# Fifteen-residue thinking: worked mutants of a nanobody against a metal-sulfur cluster assembly factor

The target is a metal-sulfur cluster assembly factor from a Dehalococcoidia bacterium. All structures and binding effects described here are computed predictions; none has been measured in a laboratory.

Target sequence: MEEITKEELVEVIRAQLQDVYDPEFGFNIIELGLVYDIQVNDGVAEITMTFTTPFCPYGPALIEQTRLKVLEIPEITDVKVNITFDPPWDPRVHASEDVKLLLGMTGITSLLAGGGEDLD

Starting binder, a nanobody, numbered sequentially along the chain: QVQLVETGGGLVQTGGSLRLSCKASGRGFGPIYMGWFRQAPGKERDFVAKIFVASEKITYADSVKGRFTISRDNASNMVYLLMNNLKPEDTAVYYCAALAKLYRPESGRPYEHYWGQGTQVTVSS

Predicted structure:
């Protein structure tokens, strides 16, 4: 059984995307929960993902890194990256348990939520 | 370099149970799925069960659903197959299988399939 199934190819793509890092948080885009969907049809990968903020200055570079990493897979001939903010990224919902723990311990979640922290 | 080693095979009576184990070892091994296939005498190798590491999705062959349970140790590259209510038609060589990410692929392919040597399961009447 040497031929890869579509289901297996989706998981190969997911594994490759663990090498793509968000430059502001230092975690990969999979563990941050930034990748919402992965589809493969006829060698074309469609990645639906988001950014940690709507005005991410690193967005274009992150898109290109995602595309190039998926293209390393010989079964993939083209990659389309769809950026969405629906739903808005929420690390309390989307991130891995390890990332949630680290973000909670640093107060990062409060800053991302636009928190009106007590400045005293 | 990457090796899959099965244990837990043996002789068991109809209705009995066995637990197979598979240890994956080697450098640069990042499993995408681990699973089990089997080959009965005179038959082709058939899928039994697999578990995807990242999604934790589990898939079974129809012939074993409800009788077999695959599981994986989250801290290691171990996968298990608990086989309950065994029948003579379950008699086969059971192979551990993996799909793994390669961090330094020789062929330019960032993944590869791996197979164990197999362990015999014999179910007697």
């Amino acid at each position: 059984m040497e031929e890869i199934t579509k289901e297996e190819l989706v998981e190969v793509i997911r594994a490759q995307l663990q090498d793509v890092y968000d430059p502001e948080f230092g975690f990969n885009i999979i563990e941050l929960g930034l990748v919402y969907d992965i589809q493969v049809n006829d060698g074309v990968a469609e990645i639906t993902m988001t950014f940690t903020t709507p005005f991410c200055p690193y967005g274009p570079a992150l898109i290109e890194q995602t595309r190039l990493k998926v293209l390393e897979i010989p079964e993939i001939t083209d990659v389309k990256v769809n950026i969405t903010f629906d739903p808005p990224w929420d690390p309390r919902v989307h991130a891995s348990e390890d990332v949630k723990l680290l973000l909670g311990m640093t107060g990062i979640t409060s800053l991302l939520a636009g928190g009106g922290e007590d400045l005293d | 370099q990457v090796q899959l080693v099965e244990t837990g095979g043996g002789l068991v009576q109809t209705g009995g149970s066995l637990r197979l184990s598979c240890k994956a070892s080697g450098r640069g091994f990042g499993p995408i799925y681990m699973g089990w296939f089997r080959q009965a005498p005179g038959k082709e190798r058939d899928f039994v069960a697999k578990i995807f590491v990242a999604s934790e999705k589990i898939t079974y062959a129809d012939s074993v659903k409800g009788r077999f349970t695959i599981s994986r140790d989250n801290a290691s590259n171990m996968v298990y197959l608990l086989m309950n209510n065994l029948k003579p038609e379950d008699t086969a060589v059971y192979y551990c299988a993996a799909l793994a990410k390669l961090y330094r692929p020789e062929s330019g392919r960032p993944y590869e399939h791996y197979w164990g040597q197999g362990t015999q399961v014999t179910v007697s009447s």

## Histidine in place of Gly108, leucine in place of Tyr111

Problem: Both positions lie in CDR3 of the starting design, the first running best. Will these two mutations let the binder engage the target more strongly?

Solution: No, the prediction is much weaker binding, and the running best stays. Gly108 has only marginal contact with the target's Glu72. Tyr111 does more: it packs against the target's Ile4, Val12 and Glu75 and hydrogen-bonds to Glu75. The mutant has no reliably predicted placement, so its new contacts cannot be read. Leucine is greasy but cannot form that hydrogen bond, which may contribute; the mutations are not separated.

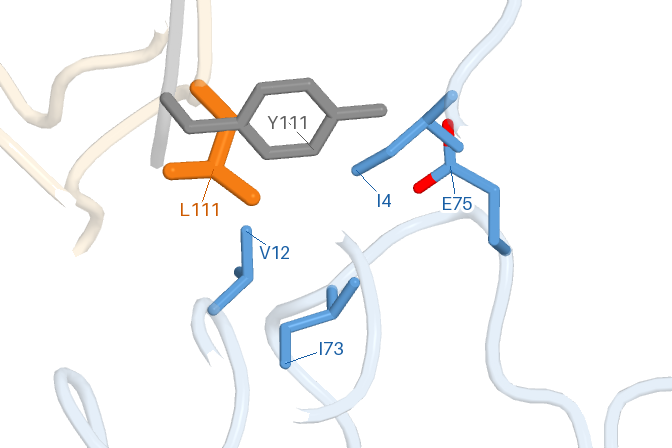
Leucine in place of Tyr111 (orange, old side chain gray), laid onto the earlier design's pose, with the target's Ile4, Val12, Ile73 and Glu75 in blue. The close-ups each come from a single predicted structure, whose polar contacts are dashed; the description keeps to bonds found in a majority of the models.

## Arginine in place of Lys57, proline in place of Leu99

Problem: We are deciding which designs to keep. Should the mutant with arginine at CDR2 position 57 and proline at CDR3 position 99 bind the target worse than the running best?

Solution: Yes, far worse by prediction, so the running best is unchanged. Lys57 packs on the target's Glu7 and forms a salt bridge with it, while Leu99 packs on the target's Glu8. The model finds no trustworthy pose for the mutant. Arginine keeps the positive charge, so proline, which stiffens the backbone, is perhaps the likelier culprit, though this pair cannot prove it.

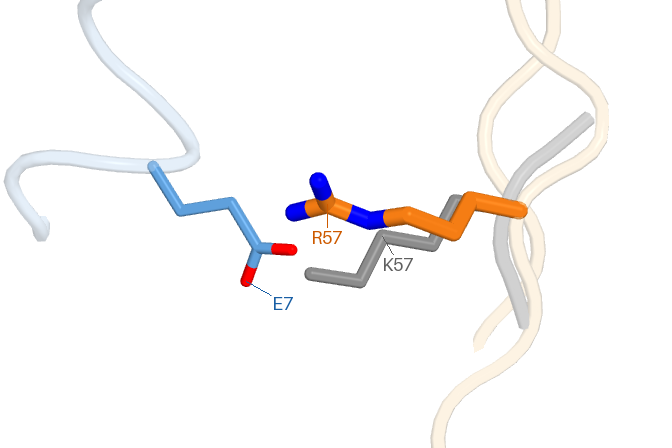
Arginine in place of Lys57, laid onto the earlier design's pose, with the target's Glu7.

## Tyrosine in place of Ile32, arginine in place of Tyr33

Problem: These neighbors sit in CDR1. Does changing both weaken the interaction between the binder and the target?

Solution: Yes, the predicted interaction weakens greatly, and the running best is kept. Ile32 packs on the target's Glu11, Val12 and Ala15; Tyr33 packs on the target's Glu8. Arginine might look attractive beside a glutamate, yet the mutant's placement is too uncertain to show any such pairing. The contacts do not explain the failure further.

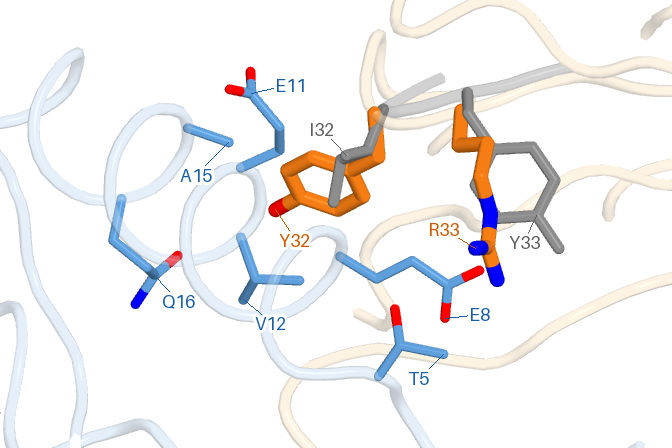
Tyrosine in place of Ile32 and arginine in place of Tyr33, laid onto the earlier design's pose, with the target's Thr5, Glu8, Glu11, Val12, Ala15 and Gln16.

## Asparagine in place of Lys57, lysine in place of Tyr111

Problem: One mutation removes a positive charge from CDR2 and the other adds one to CDR3. Does the pair give this binder better predicted affinity than the running best has?

Solution: No, much poorer predicted affinity; the running best carries on. Lys57 had its salt bridge with the target's Glu7, and Tyr111 its packing on Ile4, Val12 and Glu75 plus the hydrogen bond to Glu75. No dependable pose emerges for the mutant. Asparagine is uncharged and cannot replace the salt bridge, a plausible part of the loss.

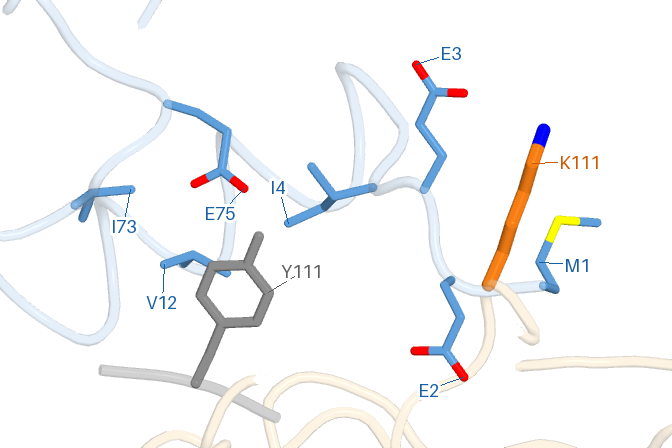
Lysine in place of Tyr111, laid onto the earlier design's pose, with the target's Met1, Glu2, Glu3, Ile4, Val12, Ile73 and Glu75.

## Threonine in place of Tyr33, proline in place of Tyr111

Problem: Two tyrosines, one in CDR1 and one in CDR3, are replaced by smaller residues. Would the binder bind better or worse?

Solution: Worse, by a wide margin in the prediction, so the running best stands. Tyr33 packs on the target's Glu8, and Tyr111 contacts the target's Ile4, Val12 and Glu75. The mutant's pose is not predicted with confidence. Both replacements lack an aromatic ring, and the lost contact surface probably matters, though the share of each mutation is unknown.

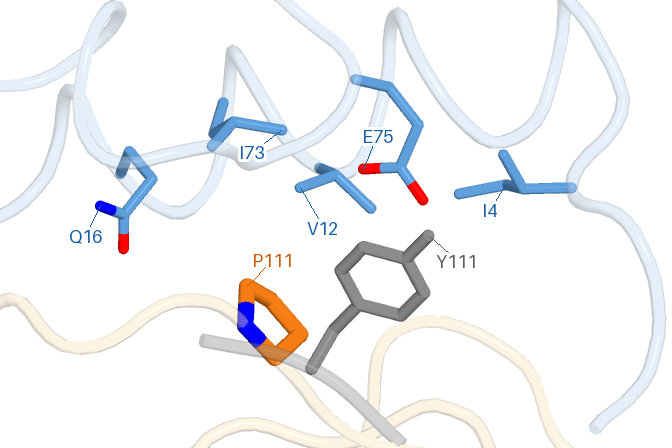
Proline in place of Tyr111, with the target's Ile4, Val12, Gln16, Ile73 and Glu75.

## Aspartate in place of Ser55, leucine in place of Pro110

Problem: Will a new acid in CDR2, together with a larger greasy residue in CDR3, let the binder engage the target more strongly?

Solution: No, less strongly by prediction, and the running best remains. Ser55 makes only slight contact with the target's Glu11; Asp55 places a second negative charge near that glutamate, which probably repels. Leu110 trades Pro110's packing on the target's Gln16 and Ile73 for packing on Glu72, Ile73 and Pro74. Elsewhere, Ala54 now packs on the target's Arg14, and Lys101 exchanges a hydrogen bond to the backbone of Ala15 for one to Gln16. Arg109 loses its salt bridge with Glu75.

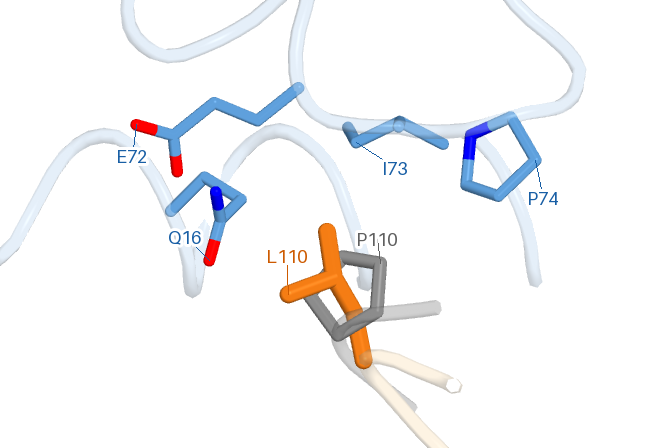
Leucine in place of Pro110, with the target's Gln16, Glu72, Ile73 and Pro74.

## Leucine in place of Ala54, glutamine in place of Ser55

Problem: Again we must decide what to keep. Should the mutant carrying these two CDR2 mutations bind the target worse than the running best?

Solution: No, it is predicted to bind better, and it becomes the running best. Ala54 only grazes the target's Glu11 and Arg14, whereas Leu54 packs on Arg14, Ala15 and Gln18. Ser55 likewise grazes Glu11, whereas Gln55 packs on Arg14. Larger side chains probably fill space the small ones left open. The gain belongs to the pair.

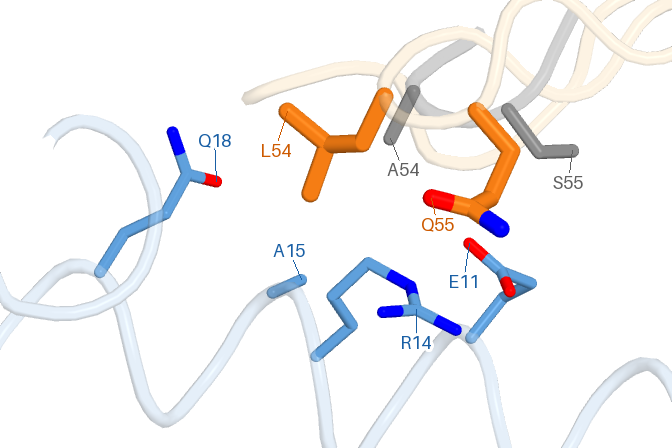
Leucine in place of Ala54 and glutamine in place of Ser55, with the target's Glu11, Arg14, Ala15 and Gln18.

## Arginine in place of Lys57, aspartate in place of Arg109

Problem: Position 57 keeps its charge, while position 109 in CDR3 reverses it. Does this weaken the interaction between the binder and the target?

Solution: Yes, the predicted interaction weakens severely, so the running best is retained. Arg57 keeps Lys57's salt bridge with the target's Glu7 and adds packing on it. Arg109, by contrast, packs on the target's Pro74 and pairs with Glu75; Asp109 holds no lasting contact, and Tyr111 also stops packing on Glu75. An acid facing Glu75 is a likely cause, given that position 57 still makes its contact.

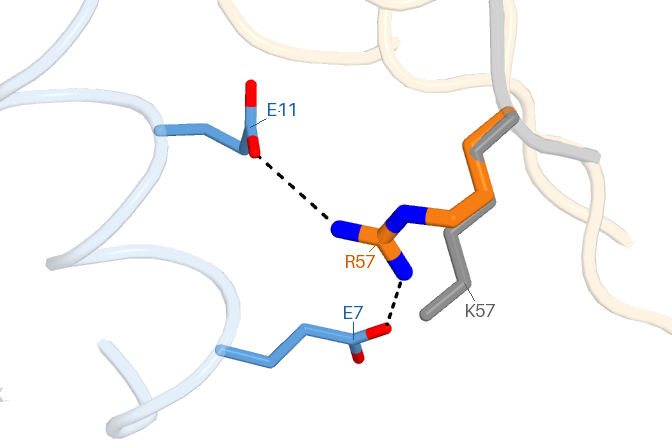
Arginine in place of Lys57, with the target's Glu7 and Glu11.

## Methionine in place of Ile32, asparagine in place of Lys57

Problem: Does this combination of a CDR1 and a CDR2 mutation give the binder better predicted affinity than the running best has?

Solution: No, far poorer predicted affinity, and the running best does not change. Ile32 packs on the target's Glu11, Val12 and Ala15, and Lys57 holds its salt bridge with Glu7. The mutant's pose is unreliable. Methionine is still greasy, so the missing charge at position 57 may weigh more, but the pair leaves that open.

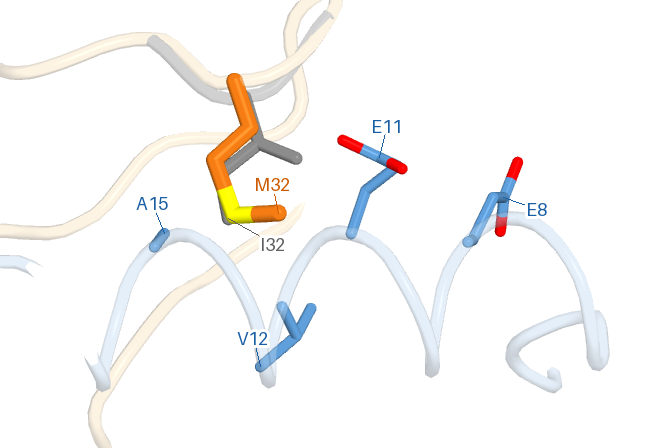
Methionine in place of Ile32, laid onto the earlier design's pose, with the target's Glu8, Glu11, Val12 and Ala15.

## Aspartate in place of Glu112, tyrosine in place of His113

Problem: Both mutations fall near the end of CDR3. Would the binder bind better or worse after them?

Solution: Better, according to the prediction, and this mutant is the new running best. Glu112 has a fleeting contact with the target's Met1, and Asp112 has no steady one. His113 lightly contacts the target's Glu2 and Glu8, while Tyr113 packs on Glu8 and hydrogen-bonds to it. That new contact is the probable source of the gain, though the mutations were made together.

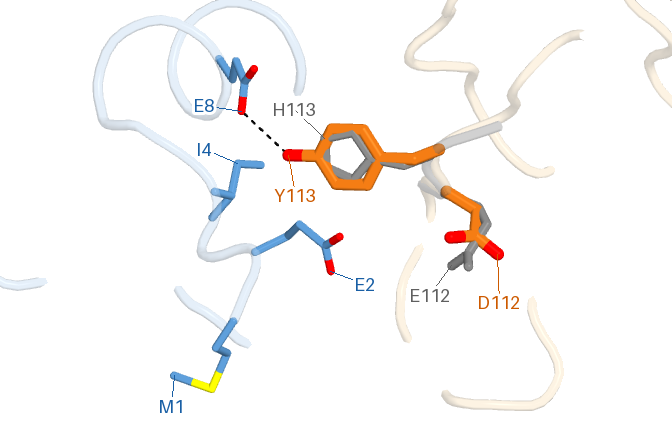
Tyrosine in place of His113 and aspartate in place of Glu112, with the target's Met1, Glu2, Ile4 and Glu8.

## Tryptophan in place of Tyr33, tyrosine in place of Phe52

Problem: One aromatic replaces another in both CDR1 and CDR2. Will this let the binder engage the target more strongly?

Solution: Yes, more strongly by prediction, and the mutant becomes the running best. Tyr33 packs on the target's Glu8; Trp33 does so too and adds a hydrogen bond to it. Phe52 packs on the target's Glu7, Glu8 and Glu11, while Tyr52 keeps only Glu7 and Glu11. The added hydrogen bond may outweigh that small loss.

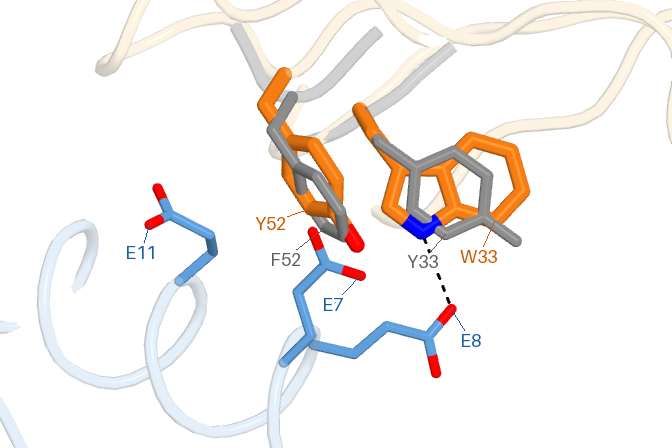
Tyrosine in place of Phe52 and tryptophan in place of Tyr33, with the target's Glu7, Glu8 and Glu11.

## Arginine in place of Tyr52, glutamate in place of Leu54

Problem: Two charges enter CDR2, one positive and one negative. Should this mutant bind the target worse than the running best?

Solution: Yes, much worse by prediction; the running best is kept. Tyr52 packs on the target's Glu7 and Glu11, and Leu54 on Arg14, Ala15 and Gln18. The mutant settles into no convincing pose. Each charge has an opposite partner nearby on the target, yet the pair fails, and the contacts do not say why.

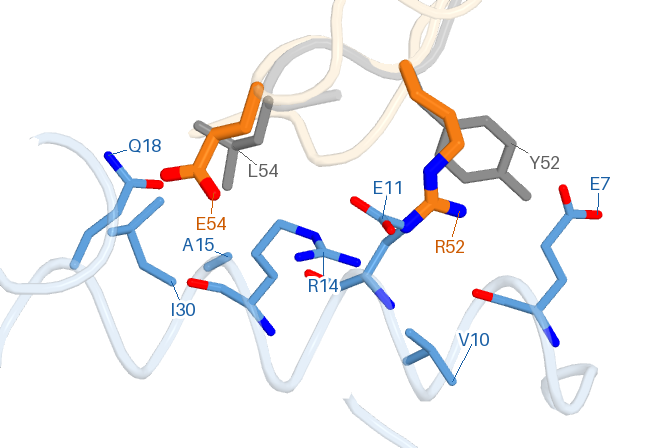
Arginine in place of Tyr52 and glutamate in place of Leu54, laid onto the earlier design's pose, with the target's Glu7, Val10, Glu11, Arg14, Ala15, Gln18 and Ile30.

## Threonine in place of Tyr52, glutamate in place of Pro110

Problem: Does pairing a smaller residue in CDR2 with an acid in CDR3 weaken the interaction between the binder and the target?

Solution: Yes, it is predicted to weaken it heavily, so the running best stays. Tyr52 packs on the target's Glu7 and Glu11; Thr52 merely brushes Glu11. Pro110 packs on the target's Gln16, Glu72 and Ile73, but Glu110 sits close to Glu72 with the same charge, and probably repels it. Lys101 also stops packing on Ala15, and Arg109 on Pro74.

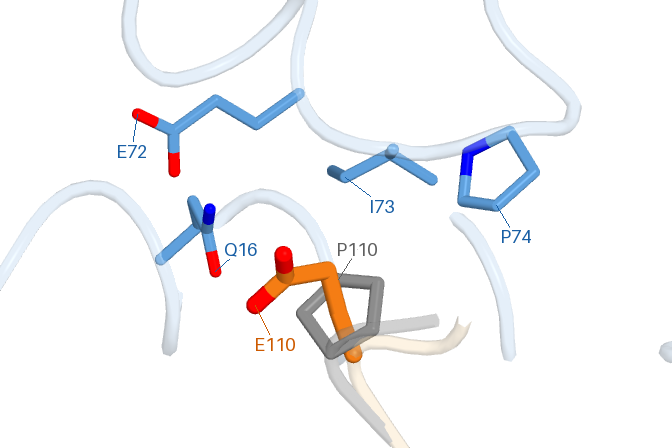
Glutamate in place of Pro110, with the target's Gln16, Glu72, Ile73 and Pro74.

## Tyrosine in place of Ile32, valine in place of Leu54

Problem: Does this CDR1 and CDR2 pair give the binder better predicted affinity than the running best has?

Solution: No, far poorer predicted affinity, and the running best holds. Ile32 packs on the target's Glu11, Val12 and Ala15, and Leu54 on Arg14, Ala15 and Gln18. No secure pose is predicted for the mutant. Valine is greasy but shorter than leucine, so it may reach less of the target; tyrosine's part is unresolved.

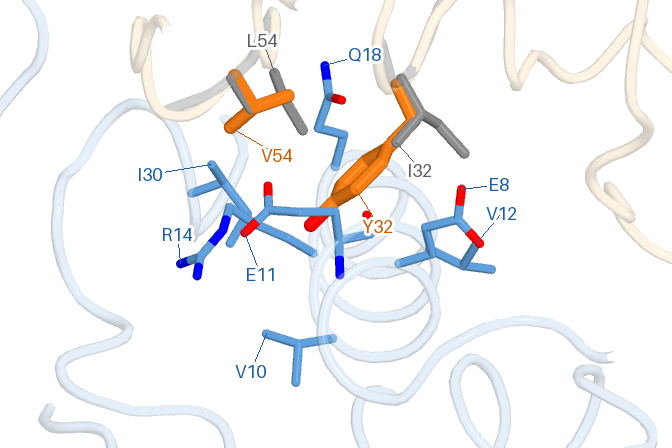
Tyrosine in place of Ile32 and valine in place of Leu54, laid onto the earlier design's pose, with the target's Glu8, Val10, Glu11, Val12, Arg14, Gln18 and Ile30.

## Valine in place of Leu99, serine in place of Tyr113

Problem: Two CDR3 residues are trimmed. Would the binder bind better or worse?

Solution: Worse, and by a large margin in the prediction; the running best is unchanged. Leu99 packs on the target's Glu8, and Tyr113 packs on and hydrogen-bonds to the same glutamate. The mutant's placement is not credible enough to read. Both replacements are smaller, so reduced contact around Glu8 is a reasonable suspicion.

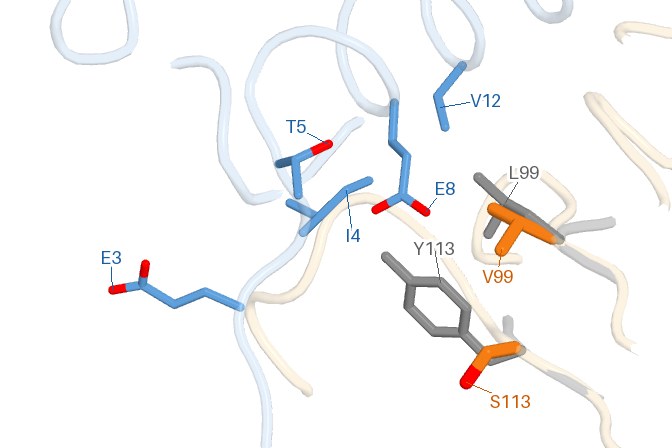
Serine in place of Tyr113 and valine in place of Leu99, laid onto the earlier design's pose, with the target's Glu3, Ile4, Thr5, Glu8 and Val12.

## The best design

The overall best is the mutant that brought in Trp33 and Tyr52, which also carries Leu54, Gln55, Asp112 and Tyr113. It is predicted to bind far better than the starting design, with a confidently modelled interface.

Final binder sequence: QVQLVETGGGLVQTGGSLRLSCKASGRGFGPIWMGWFRQAPGKERDFVAKIYVLQEKITYADSVKGRFTISRDNASNMVYLLMNNLKPEDTAVYYCAALAKLYRPESGRPYDYYWGQGTQVTVSS

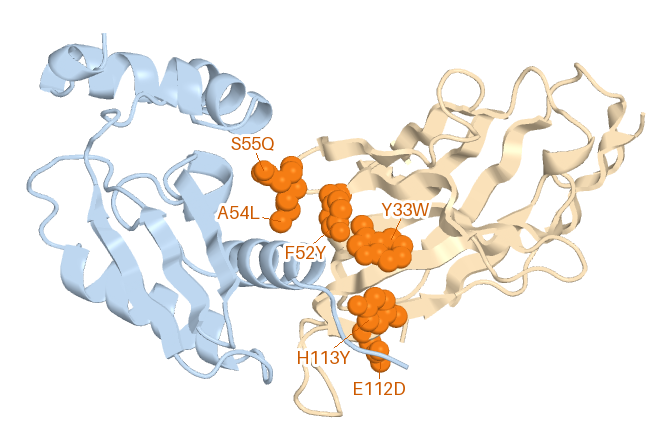
The whole final complex, target pale blue and binder pale orange, with side chains that differ from the start shown as orange spheres.

## What this target wants from a binder

Every mutant changed two residues, so these lessons are what the predictions favor, not proof for single positions.

The target's Glu7, Glu8 and Glu11 form an acidic patch. Against it, the predictions favor aromatics at 33, 52 and 113, which pack there and, at 33 and 113, hydrogen-bond to Glu8. Smaller or charged replacements at these positions came with large predicted losses. Position 57 wants a positive charge: lysine and arginine can both pair with Glu7, while both asparagine mutants did badly. Lys101, never mutated, pairs with the target's Asp19.

Greasy side chains suit Ile32, Leu54 and Leu99. Leucine at 54 reaches Arg14, Ala15 and Gln18, and glutamine at 55 adds contact with Arg14. At 111, tyrosine combines packing on Ile4 and Val12 with a hydrogen bond to Glu75; leucine, lysine and proline all appeared in failing pairs. Proline at 110 and arginine at 109 also look worth keeping.

Above all, avoid new acids close to the target's glutamates: aspartate at 55 or 109 and glutamate at 110 each came with a predicted loss. Aspartate at 112 was tolerated, but it replaced another acid and makes no steady contact.